Nanobody mutations against ribosomal protein bL21

Target, bacterial large ribosomal subunit protein bL21: MYAVFQVSGFQFNAEEGEVLRIPLQKVDKGSKLDFDEVLLLKDDDTTLIGNPLVDGAKIEAEVLEHGKDGKITIYKYKRRTKYRLTQGHRQDFSEIKINKIIAPEK

Starting nanobody (VHH): QWQLVESGGGLVQAGGSLRLSCTASGFTDIILAEGWYRQTAGNEREWVAFIFIIGEIVYADSVKGRFTISRDNAKNTVYLQMNSLKPEDTAVYYCAALLRSDLKHFHWGQGTPVTVSS

Here is the predicted structure of the unmutated complex.
């Protein structure tokens, strides 16, 4: 199962066990985080698209470390997005591991 | 002010093809996802296909292999190529957009009717 979800105004996708960079979270290394702004859940048998969020869905993650001045990918629709295509957009980040993707109860 | 404008609907025979377009204008925010819903009389809108800003694309089971969603970022336009159309594809098709600044509601177009005759 994988998810498309939003954190701090940015969109990510992940499967369980993946490690990714997100905007800096103001918590200690090793902290547990929950994300509930889930836009899509998908596995081999089902696709759950949100309306616009998938109600009852949750992503459980843990902070592996923090870093400073690192690149985070930003996507935009517009052809000319200075920030989407530009060099040098950097911000503080948290590296997280996705531990569990929880689908809503039936 | 923002708007989504659909075009390309119409009457087509079963087995035929149509291409729907949805052009976004007036948005200063980021569109996180854009896609298509359809609605038949007396029923709720049902999702058809979506494309997410990260490039993920999903289709409803009923249209997989027949419909293709794509995006032209230069024109701020999302397309739905509908091939091998069936009478059950008859509906009003709505463009839907999810903005980063408003995760509570889709922004909707006016709808474009599609009729597939046997």
């Amino acid at each position: 199962m994988y998810a498309v979800f939003q954190v701090s105004g940015f969109q990510f996708n992940a499967e369980e066990g993946e490690v990714l960079r997100i905007p800096l979270q103001k918590v200690d290394k090793g902290s547990k985080l929950d994300f509930d702004e889930v836009l899509l859940l998908k596995d081999d048998d089902t696709t759950l698209i949100g309306n616009p969020l998938v109600d009852g869905a949750k992503i459980e993650a843990e902070v592996l470390e923090h870093g400073k001045d690192g690149k985070i990918t930003i996507y935009k629709y517009k052809r000319r997005t200075k920030y989407r295509l530009t060099q040098g957009h950097r911000q503080d980040f948290s590296e997280i591991k996705i531990n569990k993707i929880i689908a809503p109860e039936k | 002010q923002w708007q989504l404008v659909e075009s390309g609907g119409g009457l087509v025979q079963a087995g035929g093809s149509l291409r729907l377009s949805c052009t976004a204008s007036g948005f200063t925010d980021i569109i996180l996802a854009e896609g298509w819903y359809r609605q038949t009389a007396g029923n709720e809108r049902e999702w058809v296909a979506f494309i997410f800003i990260i490039g993920e694309i999903v289709y409803a089971d009923s249209v997989k292999g027949r419909f293709t969603i794509s995006r032209d970022n230069a024109k701020n336009t999302v397309y739905l190529q509908m091939n091998s159309l069936k009478p059950e594809d008859t509906a009003v098709y709505y463009c839907a957009a999810l903005l980063r600044s408003d995760l509570k509601h889709f922004h909707w177009g006016q709808g474009t009717p599609v009729t597939v005759s046997s």

The site centers on a hydrophobic patch formed by target strand residues V4, L39, L40 and I49. Around it lie Y2, Q6, Q11 and N13, which offer hydrogen bonds, and the G50–P52 loop. The binder's CDR2 covers the patch, CDR3 reaches the loop, and CDR1 and CDR2 also meet target Y75–Y77.

All structures and binding outcomes here are computed predictions, and none comes from an experiment. Numbering runs sequentially along each chain, without an antibody scheme. Mutated residues always belong to the binder, and their contact partners to the target. Each mutant is built on and compared with the baseline, the best design so far.

Mutant 1 combines E56→D and F106→Y. E56 hydrogen-bonds to target Y2 and touches V4, while F106 rests on N51 and P52. The pair is predicted to improve binding and becomes the baseline. D56 bonds to both Y2 and N13, and Y106 keeps the loop contacts while adding a hydrogen bond to the G50 backbone. Either new bond could explain the gain.

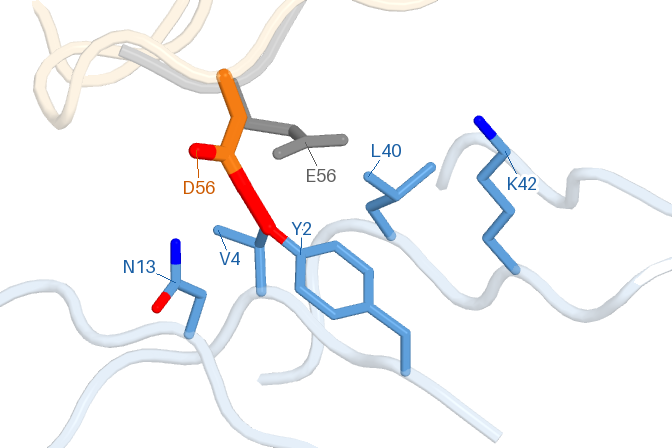
E56→D beside target Y2, V4 and N13, with the old side chain gray, the new one orange and target residues blue. Dashes in these pictures mark polar contacts in a single prediction; only those that persist from model to model count as bonds in the text.

Mutant 2 carries I30→V and Y106→W. I30 lies against target K76 and Y77, and Y106 holds the G50–P52 loop. Predicted binding is about the same, so the baseline stays. V30 retains only Y77, and W106 covers N51 and P52 while hydrogen-bonding to N51. Another aromatic hydrogen-bond donor seems acceptable at 106.

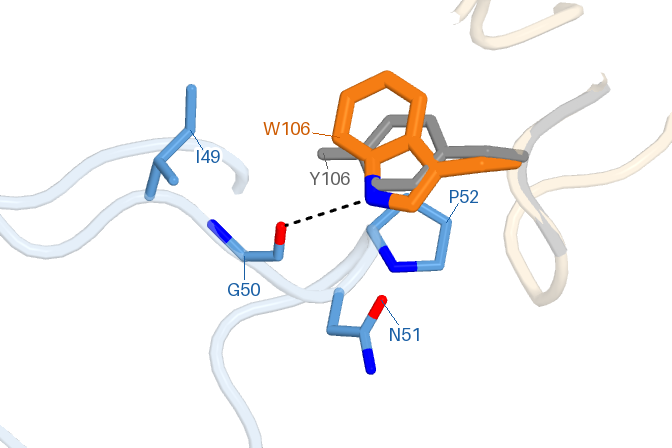
Y106→W at target G50, N51 and P52.

Mutant 3 changes CDR3 with K104→W and H105→M. Both original residues only graze the target around P52. The calculation strongly disfavors this mutant. The replacements remain just as peripheral, but binder I53 loses its backbone hydrogen bond to target Q11, and binder L32 leaves Q6. The cost may be indirect, with the new hydrophobic groups finding little target surface to bury against.

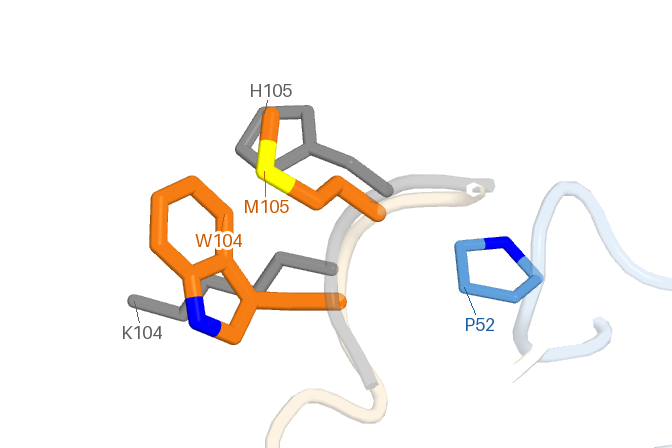
K104→W and H105→M near target P52.

Mutant 4 has I53→P, D56→E and K104→T. I53 makes a backbone bond to target Q11 and touches Y75–Y77, D56 bonds to Y2 and N13, and K104 skims the loop. By the model, it is less likely to bind. Proline, which has no backbone NH, loses the Q11 bond and bonds to R84 instead. E56 gains a salt bridge to K42 but gives up N13, and T104 stays marginal. The lost bonds plausibly outweigh the new ones.

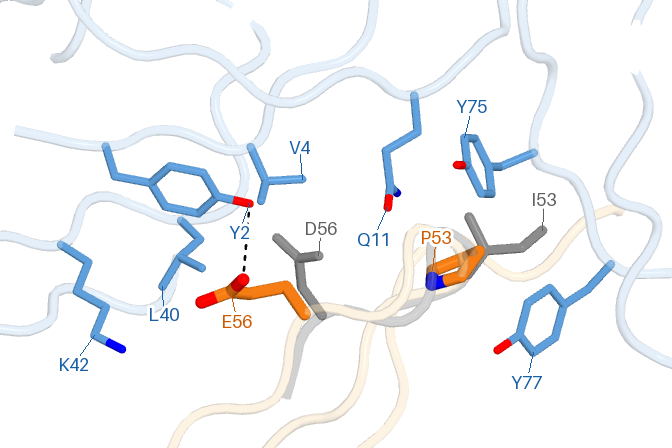
I53→P and D56→E with target Y2, Q11, K42 and Y77.

Mutant 5 brings together T28→Q, F52→S and K104→F. T28 brushes target R80 and K104 the loop, while F52 contacts V4, Q11, L39, L40 and I49. It comes out far behind in the prediction. The model cannot place the binder reliably, so no new contacts can be read. Replacing a ring on the hydrophobic patch with a small polar group is the likeliest cause.

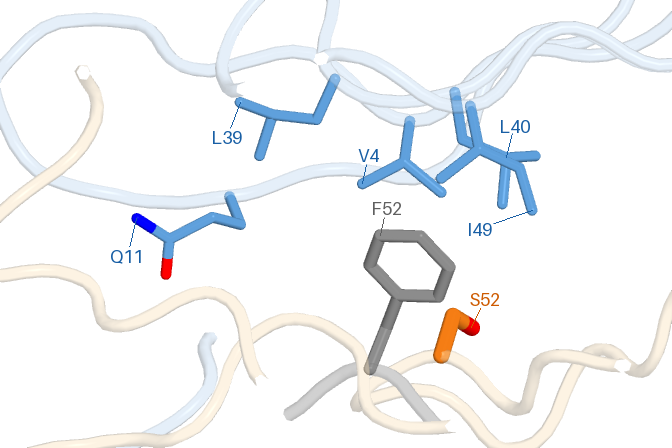
F52→S with target V4, L39, L40 and I49.

Mutant 6 pairs V58→F with Y106→Q. V58 sits on target L40 and T47, and Y106 on the G50–P52 loop. The mutations are expected to reduce affinity sharply. F58 spreads over Y2, V4, L40 and K42, but Q106 hardly reaches the loop and lacks the G50 bond. Losing the ring at 106 may be responsible, though extra bulk at 58 could also unsettle CDR2.

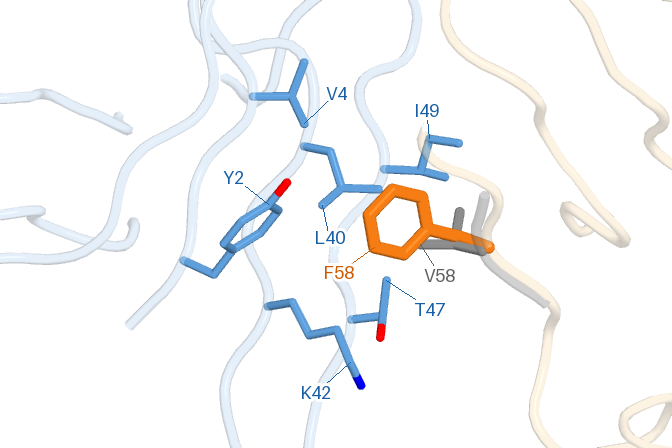
V58→F among target Y2, V4, L40 and K42.

Mutant 7 introduces I31→Y, I53→L and Y106→N. I31 touches target Y77, I53 spans Q11 and Y75–Y77, and Y106 covers the loop. The set is predicted to impair binding. Y31 still meets Y77, L53 trades its Q11 backbone bond for one to R84, and N106 bonds to N51 but leaves G50 and P52. Binder F52 also slips off V4 and Q11, so several small losses probably add up.

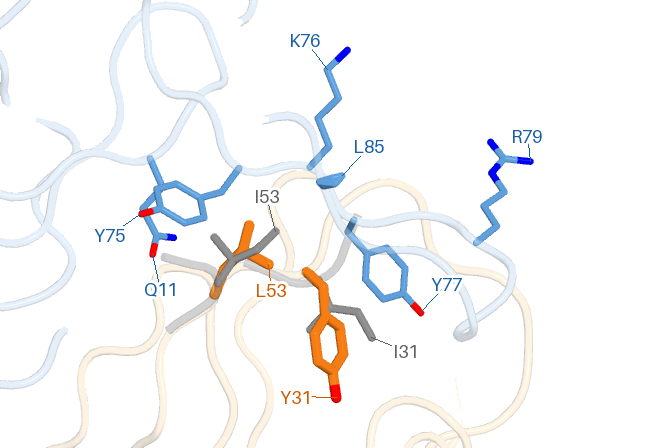
I53→L and I31→Y near target Q11, Y75 and Y77.

Mutant 8 consists of I30→Q, F50→L and Y106→F. I30 contacts target K76 and Y77, F50 contacts I49, and Y106 bonds to the G50 backbone. It falls behind the baseline in the prediction. Q30 and L50 keep the same partners, whereas F106 has no hydroxyl to offer G50. That missing bond is a reasonable explanation, although leucine may also cover I49 less well.

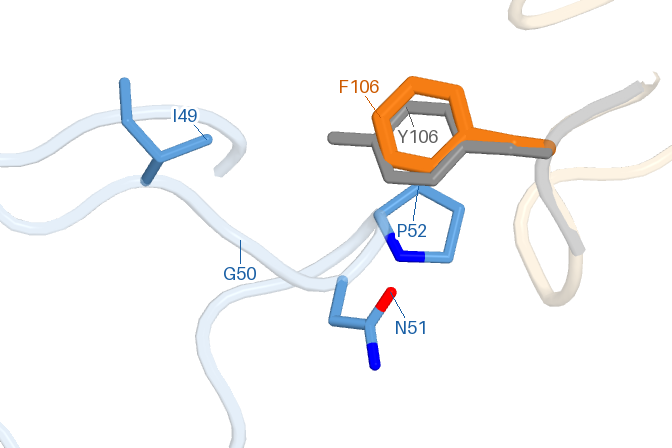
Y106→F beside target I49, G50, N51 and P52.

Mutant 9 makes L32→H and I54→G. Both original residues bond to target Q11 through their backbones; L32 also touches Q6, and I54 lies against V4, Q11–N13 and Y75. The model finds this mutant far less likely to bind and settles on no dependable placement for it. Glycine removes a well-packed side chain and probably loosens CDR2, though the histidine may contribute.

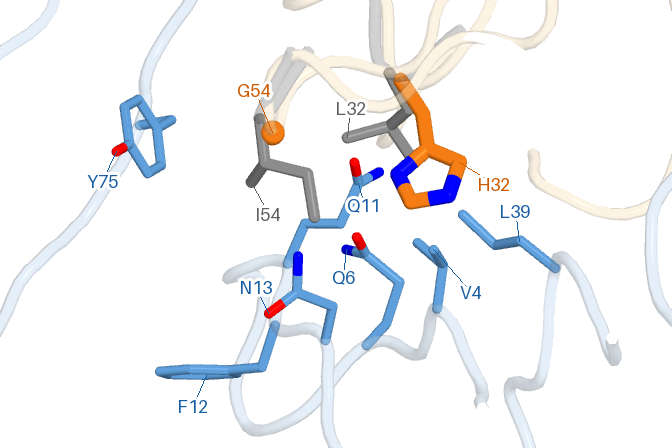
I54→G and L32→H laid onto the earlier design's pose, with target V4, Q6, Q11 and N13.

Mutant 10 contains E34→D, I53→N and R100→S. E34 is in faint contact with target Y77, I53 rests on Q11 and Y75–Y77, and R100 bonds to the G9 backbone. The combination is disfavored by the calculation. Neither D34 nor S100 holds a lasting contact. N53 keeps the Q11 bond and adds bonds to R84 and Y75, but loses the isoleucine's packing. These extra bonds apparently do not repay the combined losses.

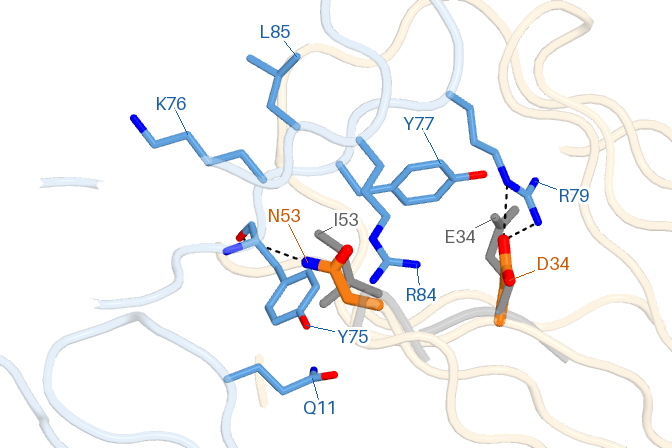
I53→N and E34→D with target Q11, Y75, Y77 and R84.

Mutant 11 joins I30→G to F52→R. I30 leans on target K76 and Y77, and F52 occupies the hydrophobic patch. Binding is predicted to be greatly impaired, and no trustworthy bound arrangement emerges. Burying a charge among valine, leucine and isoleucine side chains is probably costly, and glycine may also make CDR1 more flexible.

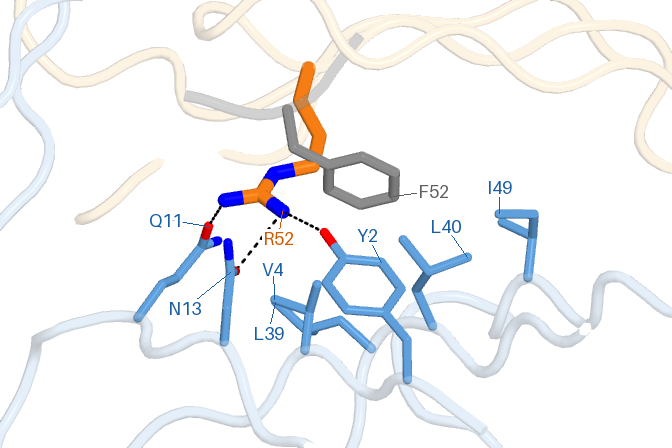
F52→R with target V4, L39, L40 and I49.

Mutant 12 carries I54→T, D56→I and L98→E. I54 lies along target V4, Q11–N13 and Y75, D56 bonds to Y2 and N13, and L98 touches L39 and P52. Reduced affinity is expected. T54 bonds to N13 but loses V4, F12 and the Q11 backbone bond. I56 touches its neighbors without hydrogen bonds, and E98 leaves L39 and bonds to Q6. The results suggest that 54 is better nonpolar and 56 better polar.

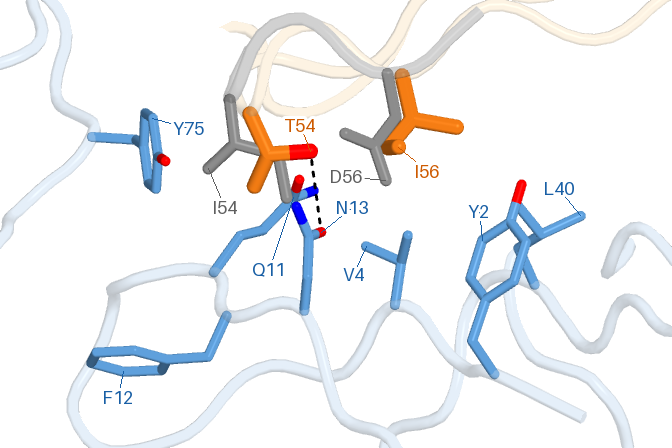
I54→T and D56→I against target Y2, V4, Q11 and N13.

Mutant 13 has I53→Q, L98→A and K104→R. I53 contacts target Q11 and Y75–Y77, L98 contacts L39 and P52, and K104 grazes the loop. It comes out ahead in the prediction, and all three mutations enter the baseline. Q53 preserves the Q11 backbone bond and Y75 contact, A98 keeps only P52, and R104 remains peripheral. Binder R100 also loses its G9 bond. The contacts, mostly losses, do not explain the gain.

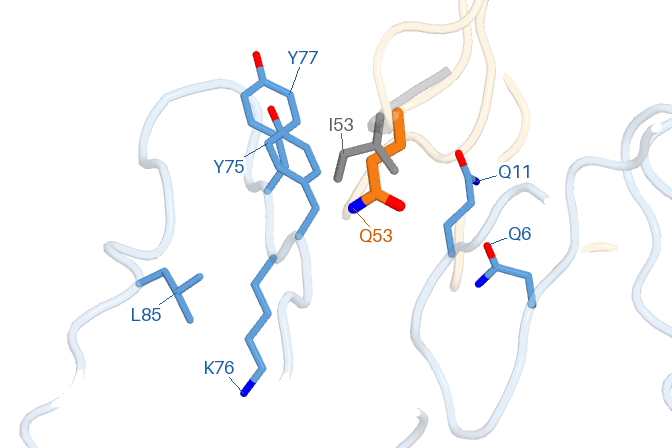
I53→Q near target Q11, Y75, K76 and Y77.

Mutant 14 combines F27→W and F52→T. F27 has no persistent target partner, while F52 covers V4, L39, L40 and I49. The calculation disfavors the pair. W27 likewise finds no partner, and T52 reaches only V4. Threonine is probably too small to span the patch.

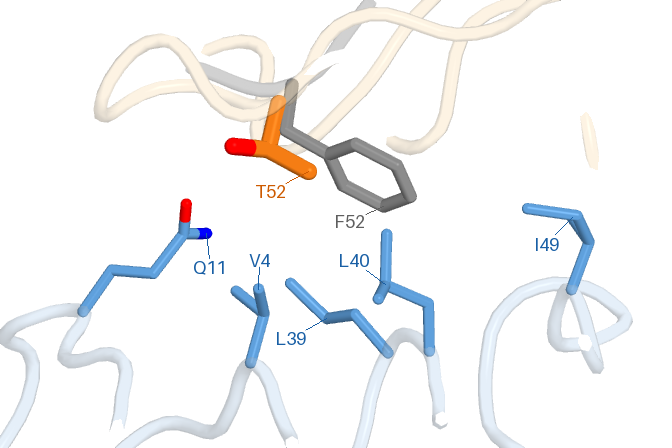
F52→T with target V4, L39, L40 and I49.

Mutant 15 makes F52→I and A98→V, at residues resting on the target's hydrophobic patch and P52 respectively. A large drop in affinity is expected. V98 still touches P52, but I52 retains only V4, and binder Q53 loses its bond to Q11. Hydrophobicity alone seems insufficient at 52, where a branched side chain lacks the reach of a flat ring.

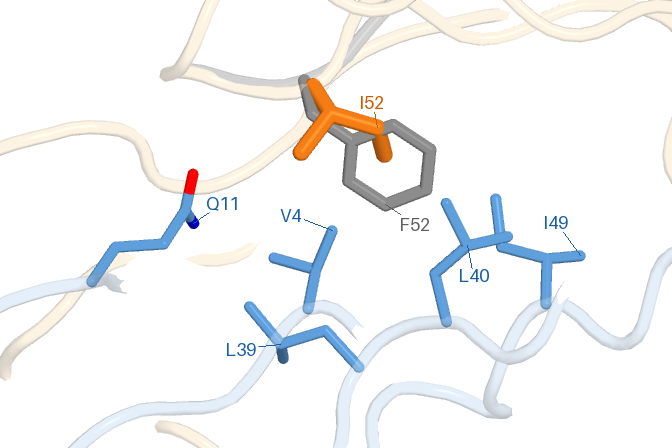
F52→I with target V4, Q11, L39, L40 and I49.

Mutant 16 pairs F52→L with H105→P. F52 spans the patch, and H105 lightly brushes target N51 and P52. By the model, it is much less likely to bind. The binder adopts a different orientation, with L52 on Y2 and L40, and P105 on L39 and P52. Loss of the ring, a proline constraint on CDR3, or both could drive the rearrangement.

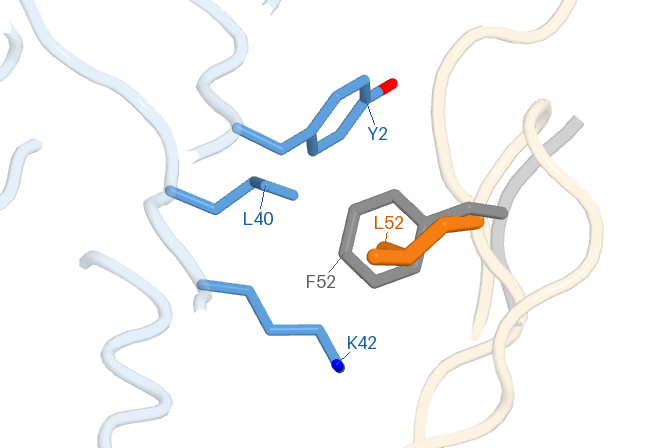
F52→L with target Y2, L40 and K42, the old binder laid onto the new pose.

Mutant 17 introduces H105→S and Y106→F. H105 sits at the fringe of the target loop, and Y106 bonds to its G50 backbone. These mutations are predicted to impair binding. The binder shifts, S105 stays marginal, and F106 touches the loop without the hydrogen bond. As in mutant 8, this points to a useful tyrosine hydroxyl, though neither mutant isolates it.

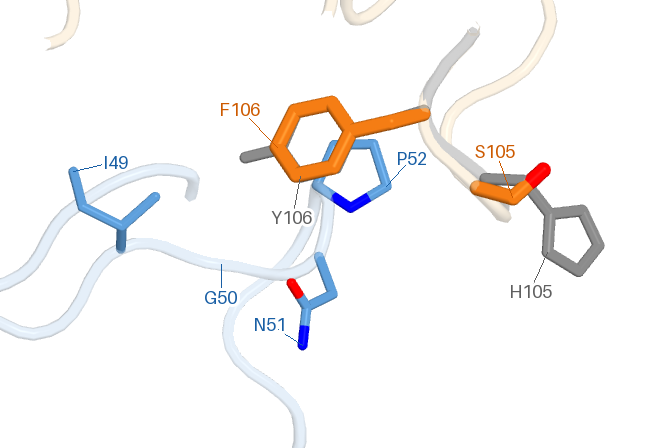
Y106→F and H105→S at target G50, N51 and P52.

Mutant 18 changes CDR1 with L32→S and A33→M. L32 touches target Q6 and makes a backbone bond to Q11, while A33 has no stable contact. The pair is favored by the calculation and becomes the baseline. In a shifted pose, S32 keeps the backbone bond and adds a side-chain bond to Q11, and M33 reaches L39, I49 and P52. Binder R100 also gains a backbone bond to Q6. Methionine plausibly fills space between patch and loop while serine suits the polar edge, but their shares cannot be separated.

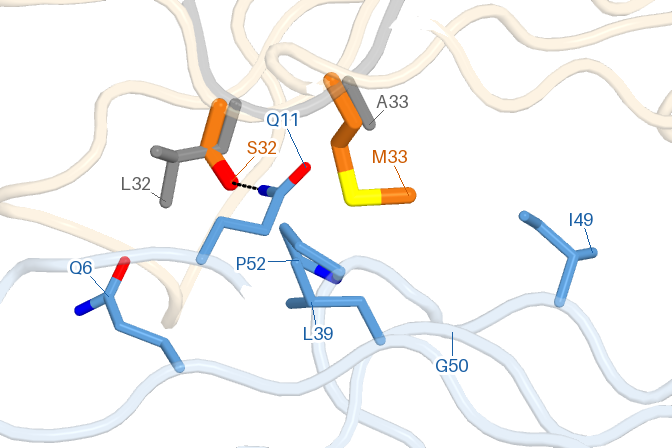
L32→S and A33→M with target Q6, Q11, L39, I49 and P52.

Mutant 18 is the best design overall, carrying L32→S, A33→M, I53→Q, E56→D, L98→A, K104→R and F106→Y. It comes out far ahead of the starting nanobody in the prediction, and its interface is modelled with confidence.

Its sequence: QWQLVESGGGLVQAGGSLRLSCTASGFTDIISMEGWYRQTAGNEREWVAFIFQIGDIVYADSVKGRFTISRDNAKNTVYLQMNSLKPEDTAVYYCAAALRSDLRHYHWGQGTPVTVSS

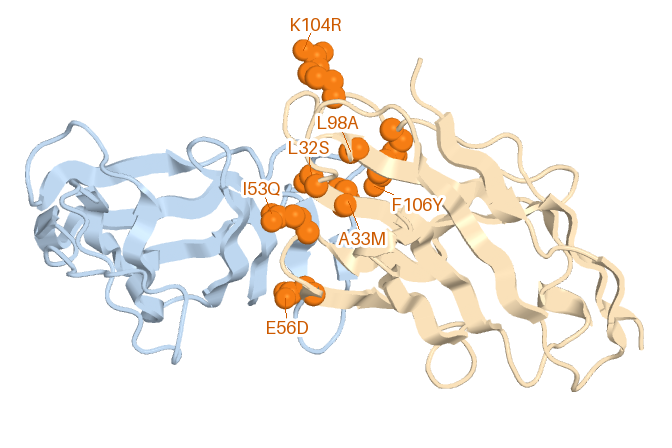
The whole final complex, with the target pale blue, the binder pale orange and side chains that differ from the start as orange spheres.

Against this target, the predictions favor broad nonpolar coverage of V4, L39, L40 and I49. On the binder, that means phenylalanine at 52, supported by W47, F50 and V58, and a long flexible hydrophobe such as methionine at 33. A hydrophobic side chain at 54 suits target Q11–N13. Because mutations always came in groups, these positional preferences are inferences.

Around that core, the predictions favor well-placed hydrogen bonds: from binder S32 and the backbones of 53 and 54 to target Q11, and from a short aspartate at 56 to Y2 and N13. At 106 they favor an aromatic donor against the G50–P52 loop, with tyrosine retained and tryptophan apparently tolerated. They disfavor mutants with small, aliphatic or charged residues at 52, glycine or threonine at 54, or a side chain at 106 lacking either ring or donor. Bulky hydrophobes at the peripheral position 104 show no predicted benefit, and new contacts elsewhere do not reliably make up for a disturbed core.